User: The target is 3-isopropylmalate dehydratase from a Verrucomicrobiales bacterium, possibly just one domain: MSRIFEGPVFVVRDNIDTDQIIPAQYLNLVPTIPEEYEKLGSYAMIGLPESLYPARYVAEGEMDSNYPIVVAGRNFGCGSSREHAPISLGSAGCKLVLAESFARIFFRNCVATGELYPCDLTERLCEVLKTGDEVRVDLDPGIVQVKATGAEYAIKPLGEVRPVIDAGGLFNFARESGMIAK

The starting binder is a nanobody: QVKLEESGGGSVQTGGSLRLTCAASGRTYGVYLIGWFRQAPGKEREFVSGIFRSGLIPGYADSVKGRFTISRDNAKNTVDLQMNSLKPEDTAIYYCAAIVLDDLGDELLVLVYWGQGTQVTVSS

Folding the sequences together gives this model.
């Protein structure tokens, strides 16, 4: 079954850490409370330095982002382990992050929460694309297409964890499969 | 590998309470979700409740919401399930499970470790 995502990208570079994604002052928000989940989304990426990223991921006064797709360089999600990091992005409307690489713990948190697809790129797209560029991502067979040029870039398959994210995370996966019990 | 030991099962009358404890030991690195499944006679094993490593994000099956509370103590590597307002329908073998996201190679693996189970019987 094909999973297709389209929209403008938000482009960041290397070493985007969990404080930049969701600053520690917001970790007291409880993601299982709907209003607080929405507030986490409104703060997604608010820790990015304005001097390097003058465009906001979530515009001031908004509860979600216009960017369903984030493009990043190396080591996205580095720093402390925080389920709040993928949760804030997902609540803001992020469907997937396309990165050269992910910090291991952030990737695991994406799988566990099911909030977004952490997609490894084979090329450095954060130097090819700019914020606002329109792309089409097809997770099967794993292609990013730039709409303006038609250029295509490969993404690596998610492998055996794909069904967990498709289910919406480990809780939903456990409920739906019953097959964890086999 | 992860070893799980359940305790706290037993028999109780309708409306009663029980507290189950799951103690995890061994190589607990990478354990992301630990929780409880149950299997009633003649039925398939079903999810009851689970909690993420942080202890901040619990999950519950609809049939137990409001009656069961899960909590996690990372210092002791234990997960407790407080079961209140028990019904005969809650009668089952309760299994602790640990779900591990393991990255030992080029791909992330989902591994599940099970305890031996503990019987909960709720009588009318």
């Amino acid at each position: 079954m094909s999973r297709i995502f389209e929209g403008p990208v938000f482009v960041v570079r290397d070493n985007i850490d969990t404080d930049q994604i969701i600053p520690a002052q917001y970790l007291n928000l409880v993601p299982t409370i709907p209003e607080e989940y929405e507030k986490l989304g409104s703060y997604a990426m608010i820790g990015l330095p304005e001097s390097l990223y003058p465009a906001r991921y979530v515009a001031e006064g908004e509860m979600d982002s216009n960017y369903p797709i984030v493009v990043a360089g190396r080591n996205f999600g580095c720093g402390s382990s925080r389920e709040h990091a993928p949760i804030s992005l997902g609540s803001a409307g992020c469907k997937l992050v396309l990165a050269e690489s992910f910090a291991r713990i952030f990737f695991r948190n994406c799988v566990a929460t099911g909030e977004l697809y952490p997609c490894d790129l084979t090329e450095r797209l954060c130097e090819v694309l700019k914020t606002g560029d329109e792309v089409r991502v097809d997770l099967d067979p794993g292609i990013v297409q730039v709409k303006a040029t038609g250029a295509e870039y490969a993404i690596k398959p998610l492998g055996e964890v794909r069904p967990v994210i498709d289910a919406g995370g480990l809780f939903n996966f456990a409920r739906e499969s019953g097959m964890i019990a086999k | 590998q992860v070893k799980l030991e359940e305790s706290g099962g037993g028999s109780v009358q309708t409306g009663g309470s029980l507290r189950l404890t799951c103690a995890a030991s061994g190589r607990t690195y990478g354990v992301y979700l630990i929780g409880w499944f149950r299997q009633a006679p003649g039925k398939e094993r079903e999810f009851v409740s689970g909690i993420f490593r942080s202890g901040l994000i619990p999950g519950y099956a609809d049939s137990v919401k409001g009656r069961f509370t899960i909590s996690r103590d990372n210092a002791k590597n234990t997960v407790d399930l407080q079961m209140n307002s028990l019904k005969p329908e809650d009668t089952a073998i309760y299994y602790c499970a640990a779900i591990v996201l393991d990255d030992l190679g080029d791909e992330l693996l989902v591994l599940v470790y099970w305890g031996q189970g503990t019987q909960v019987t709720v009588s009318s």

Where do they meet?

Reply: The site is mostly helical, with hydrophobic target residues F107, V161, L170 and F171 and charged E83, R104 and R108. All three binder CDRs and part of the framework reach it. Numbering is sequential along each chain. Every structure and binding verdict here is computed, not measured.

User: The first round pairs P58T with L104I. P58 in CDR2 grazes target T32 and F171, while L104 in CDR3 has no stable contact. Would these make binding worse or better?

Reply: Far better, by prediction, so this becomes the baseline. T58 only brushes target F171 and I104 stays unengaged, but binder Y32 adds packing on target N109 and L170, and I57 on F171. The loops may settle better, though neither substitution can be credited alone.

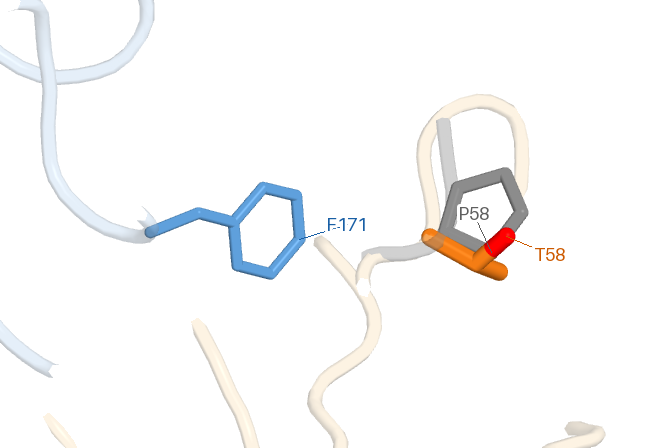
P58T beside target F171, with the old side chain gray, the new one orange and the target blue. Only one of the repeated predictions is pictured each time, with dashes for its possible hydrogen bonds; a bond that most other predictions lack is treated as absent in the text.

User: T58W replaces that light touch on target F171. Is it tighter or looser than the baseline?

Reply: Looser in the model, so T58 stays. Tryptophan packs against target F171, but the binder shifts, separating L33 from target L170 and F47 from target A174 and R175. The ring is probably too bulky here.

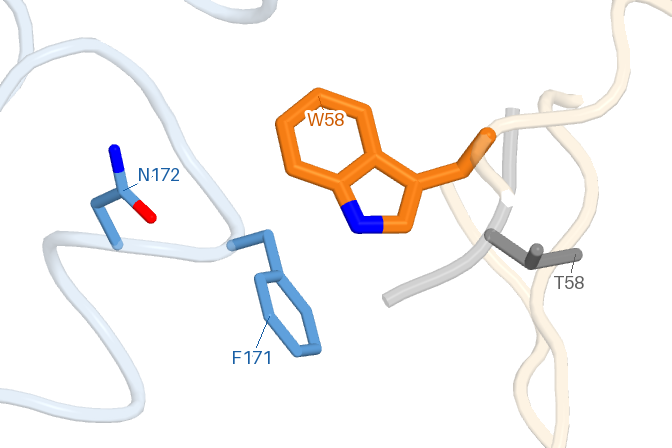
T58W with target F171 and N172.

User: D103 in CDR3 forms salt bridges with target R104 and R108. How does D103K fare?

Reply: About equally, as predicted, and D103 stays. Lysine loses the bridges and just skims target R108, suggesting that this charge pairing adds little overall.

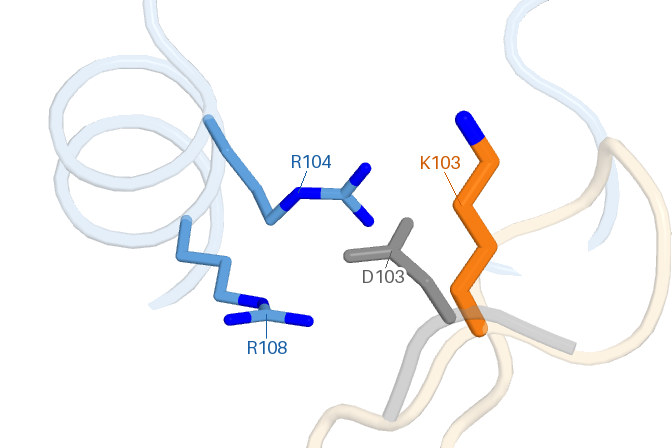
D103K with target R104 and R108.

User: Binder L111, in CDR3, makes no lasting contact. Would L111F hurt or help?

Reply: It is predicted to help, and joins the baseline. F111 makes no lasting contact either, but binder D106 gains a backbone hydrogen bond to target K156. The effect may come through the loop's shape.

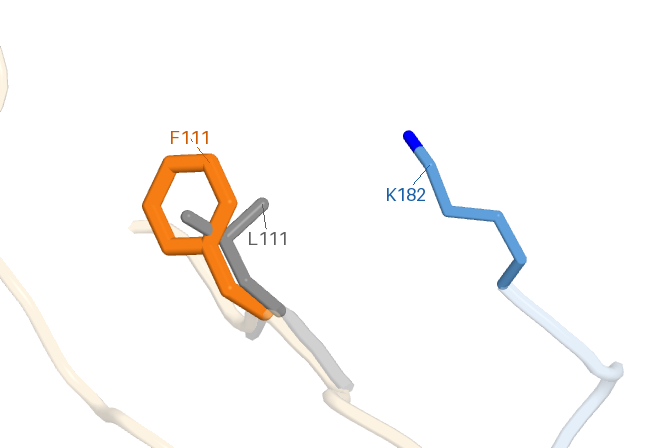
L111F with target K182.

User: Binder L108, in CDR3, packs against target F107, R108, V111 and V161. Is L108Y tighter or looser?

Reply: Much looser, the model says, so it is dropped. Tyrosine keeps target F107 and V161, reaches K156 and L158, and hydrogen-bonds to D120 and the E160 backbone, but leaves R108 and V111. The new bonds apparently cannot replace leucine's fit.

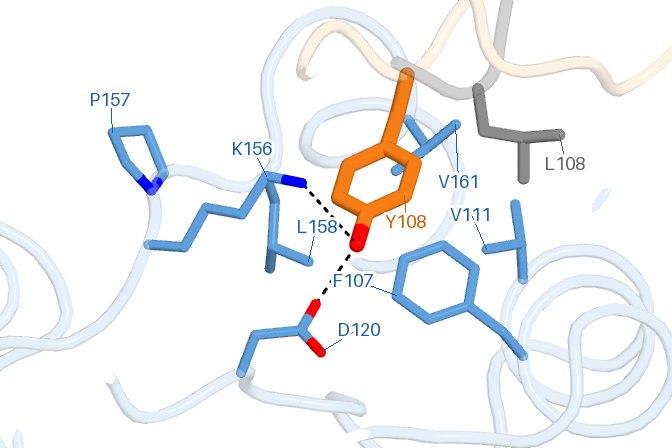
L108Y with target F107, V111, D120, K156, L158 and V161.

User: I99 in CDR3 rests on target L170 and M179. How does I99L fare together with L108V, in that same leucine pocket?

Reply: The pair is predicted to fare worse and is set aside. L99 trades target M179 for A174, and the shorter V108 no longer reaches target V111. Shape seems to matter beyond hydrophobicity, though either substitution could be responsible.

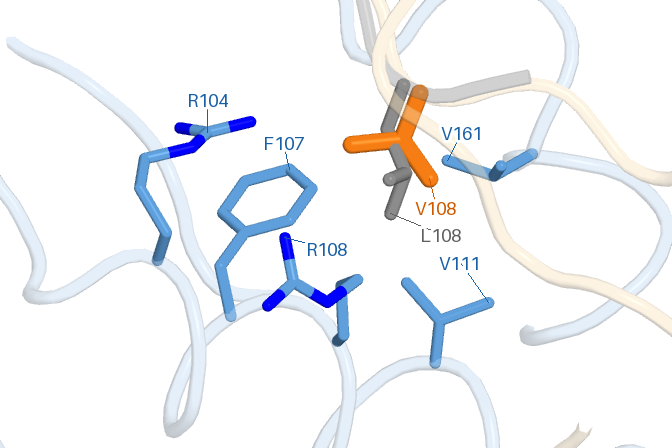
L108V with target R104, F107, R108, V111 and V161.

User: Y32 in CDR1 lies against target R108 and A112, and V112 in CDR3 against target M179. Would Y32Q with V112R be worse or better?

Reply: Far worse, by prediction, leaving the baseline unchanged. Q32 only grazes target S81, R112 finds no steady partner, and the binder repositions. Polar side chains probably cannot reproduce the packing at one or both spots.

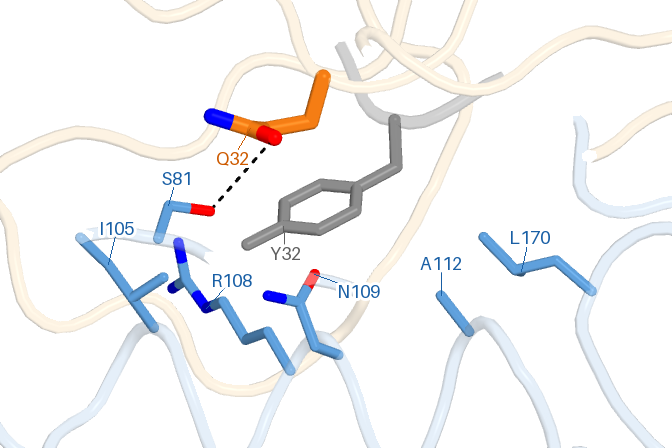
Y32Q with target S81, R108, N109 and A112.

User: I51 in CDR2 makes glancing contact with target F171. Is I51M tighter or looser?

Reply: Neither: predicted affinity about matches the baseline, which keeps I51. Methionine touches target F171 just as lightly, and binder L56 picks up target H84. This marginal position seems to accept either hydrophobic residue.

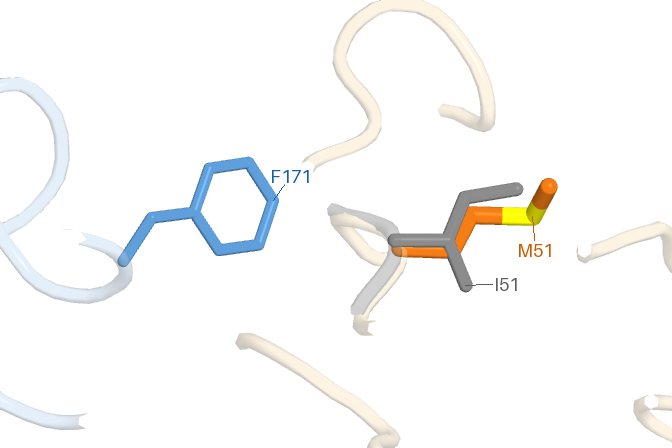
I51M with target F171.

User: How does V112T fare, changing only the binder valine that sits on target M179?

Reply: It fares worse in the model and is not kept. T112 has no steady contact, the pose moves, and binder F37 loses target G178 and M179. Threonine is about valine's size, so its polarity is the likely problem, consistent with the arginine round.

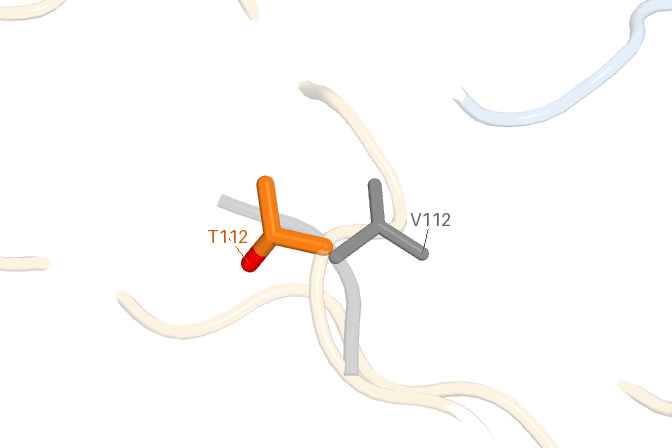
V112T, with the old binder superimposed on the new pose and no target residue near enough to draw.

User: In CDR2, S54 hydrogen-bonds to target E83, and I57 packs on target E83 and F171. Would S54G with I57N be worse or better?

Reply: Far worse, as computed, so both originals stay. Glycine has no hydroxyl for that bond, and N57 keeps target F171 but leaves E83. Losing hold of that glutamate may be the cost, although CDR3 also loses hydrogen bonds to target K156 and E160.

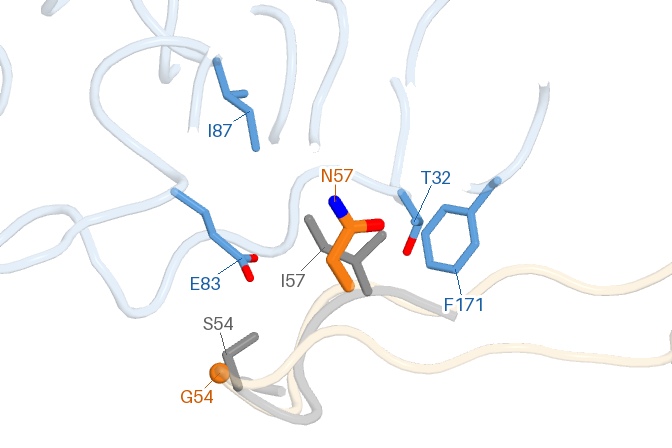
S54G and I57N with target T32, E83, I87 and F171.

User: G59 in CDR2 brushes target F171. Is G59K tighter or looser when paired with L108I, at the leucine on target F107, R108, V111 and V161?

Reply: Much looser, by prediction, and the pair is discarded. K59 packs on target F171, while I108 exchanges target R108 and V111 for R104. Crowding by lysine or isoleucine's different branching could each explain it.

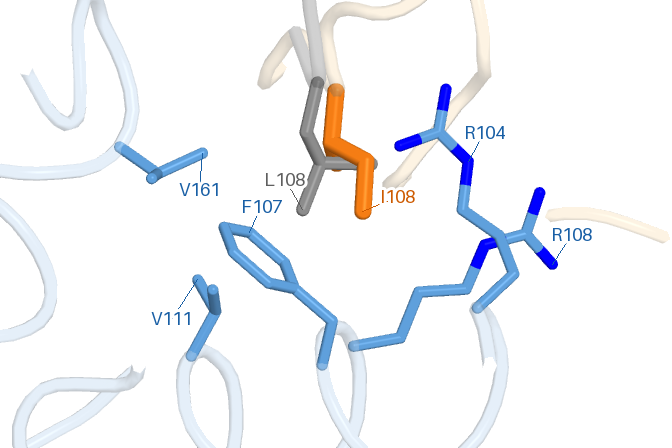
L108I with target R104, F107, R108, V111 and V161.

User: Binder D106 has that backbone bond to target K156. How does D106V fare with L108A, again in the leucine's pocket?

Reply: Far worse in the model, so the baseline holds. V106 loses steady contact. A108 keeps target F107 and V161 and bonds to the E160 backbone, but misses R108 and V111. An underfilled pocket, the lost K156 bond or both may be to blame.

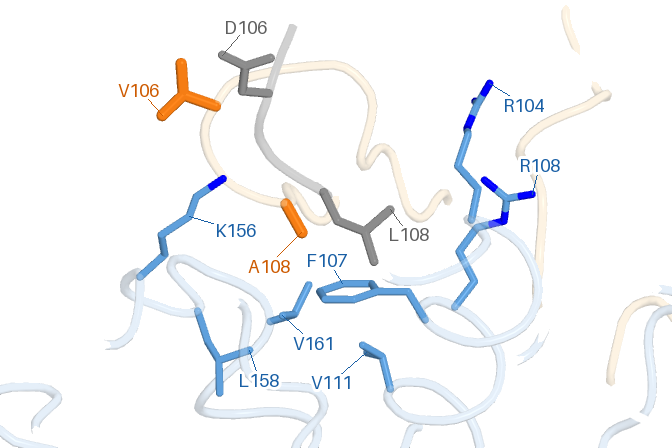
D106V and L108A with target F107, R108, V111, K156 and V161.

User: Would I99N with L108D be worse or better? These replace the binder's isoleucine on target L170 and M179 and its leucine around target F107.

Reply: The prediction is far worse, and neither is kept. N99 merely skims target R108, D108 skims target R108 and K182, and the binder shifts. Hydrophobic surfaces likely offer these polar groups little in return for shedding water.

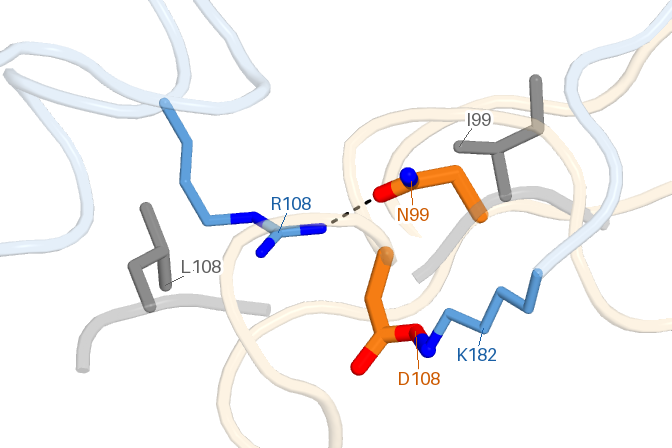
I99N and L108D with target R108 and K182, the old binder superimposed on the new pose.

User: G50 in CDR2 lightly touches target F171. Is G50A tighter or looser?

Reply: Much looser, as modelled, so glycine stays. Alanine packs on target F171, but binder L101 loses target R108 and D106 loses its bond to target K156. Even a methyl group may be too much here, though the contacts do not fully explain so large a drop.

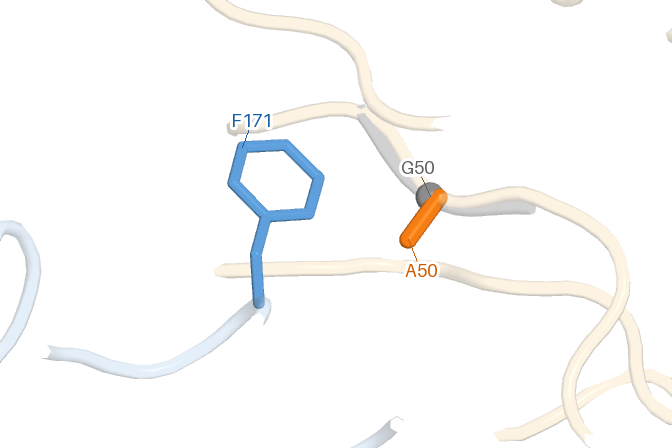
G50A with target F171.

User: L33 in CDR1 packs against target L170 and F171, and V110 in CDR3 grazes target V161 and V164. How does L33M with V110L fare?

Reply: It is predicted to fare better and becomes the baseline. M33 keeps leucine's partners, and L110 extends its light touch to target L170 and F173. Binder F52 also gains target L170, and I57 gains target P31. The hydrophobic surface seems better covered, though the two contributions cannot be separated.

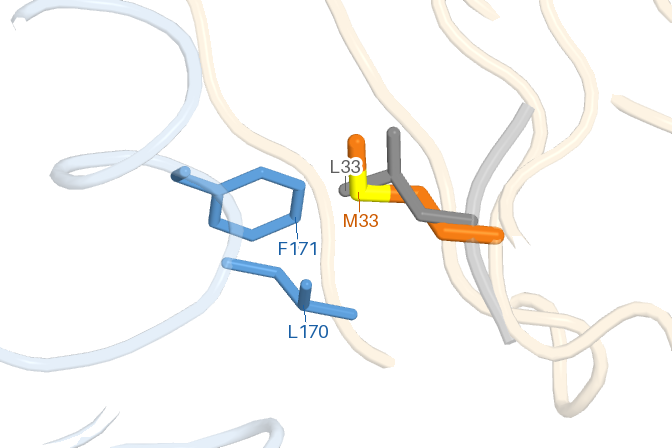
L33M with target L170 and F171.

User: Which design is best overall?

Reply: That one, carrying L33M, P58T, L104I, V110L and L111F. It is predicted to bind far better than the start, with a confidently modelled interface: QVKLEESGGGSVQTGGSLRLTCAASGRTYGVYMIGWFRQAPGKEREFVSGIFRSGLITGYADSVKGRFTISRDNAKNTVDLQMNSLKPEDTAIYYCAAIVLDDIGDELLLFVYWGQGTQVTVSS

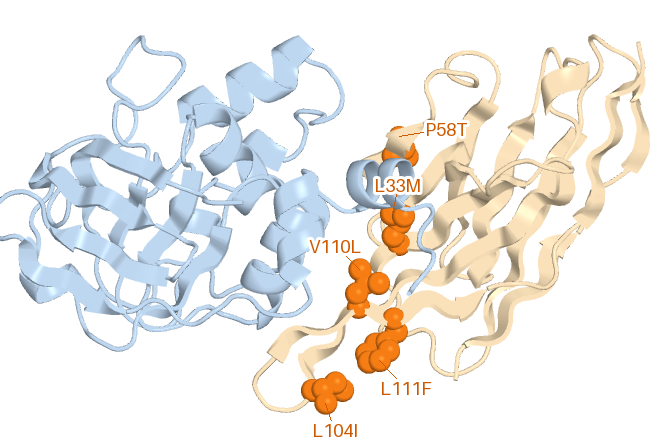
The final complex, with the target pale blue, the binder pale orange and side chains that differ from the start as orange spheres.

User: What does this target want from a binder?

Reply: The predictions favor closely fitted hydrophobic side chains. Binder M33, F47, F52 and I57 gather around target F171, while F37, I99, V112 and W114 cover target M179. Leucine suits binder position 108, against target F107, R108, V111 and V161: every variant replacing it scores lower, though only tyrosine is tested alone. The favored designs also keep binder Y32 on target R108 and A112, and the S54 hydroxyl on target E83. Binder D103's salt bridges appear dispensable, while residues with little direct contact, such as binder F111, can still help.

The predictions disfavor added bulk at binder positions 50 and 58 and polarity at 112. On the weaker evidence of paired substitutions, they also argue against polar residues at 99 and 108 and lysine at 59.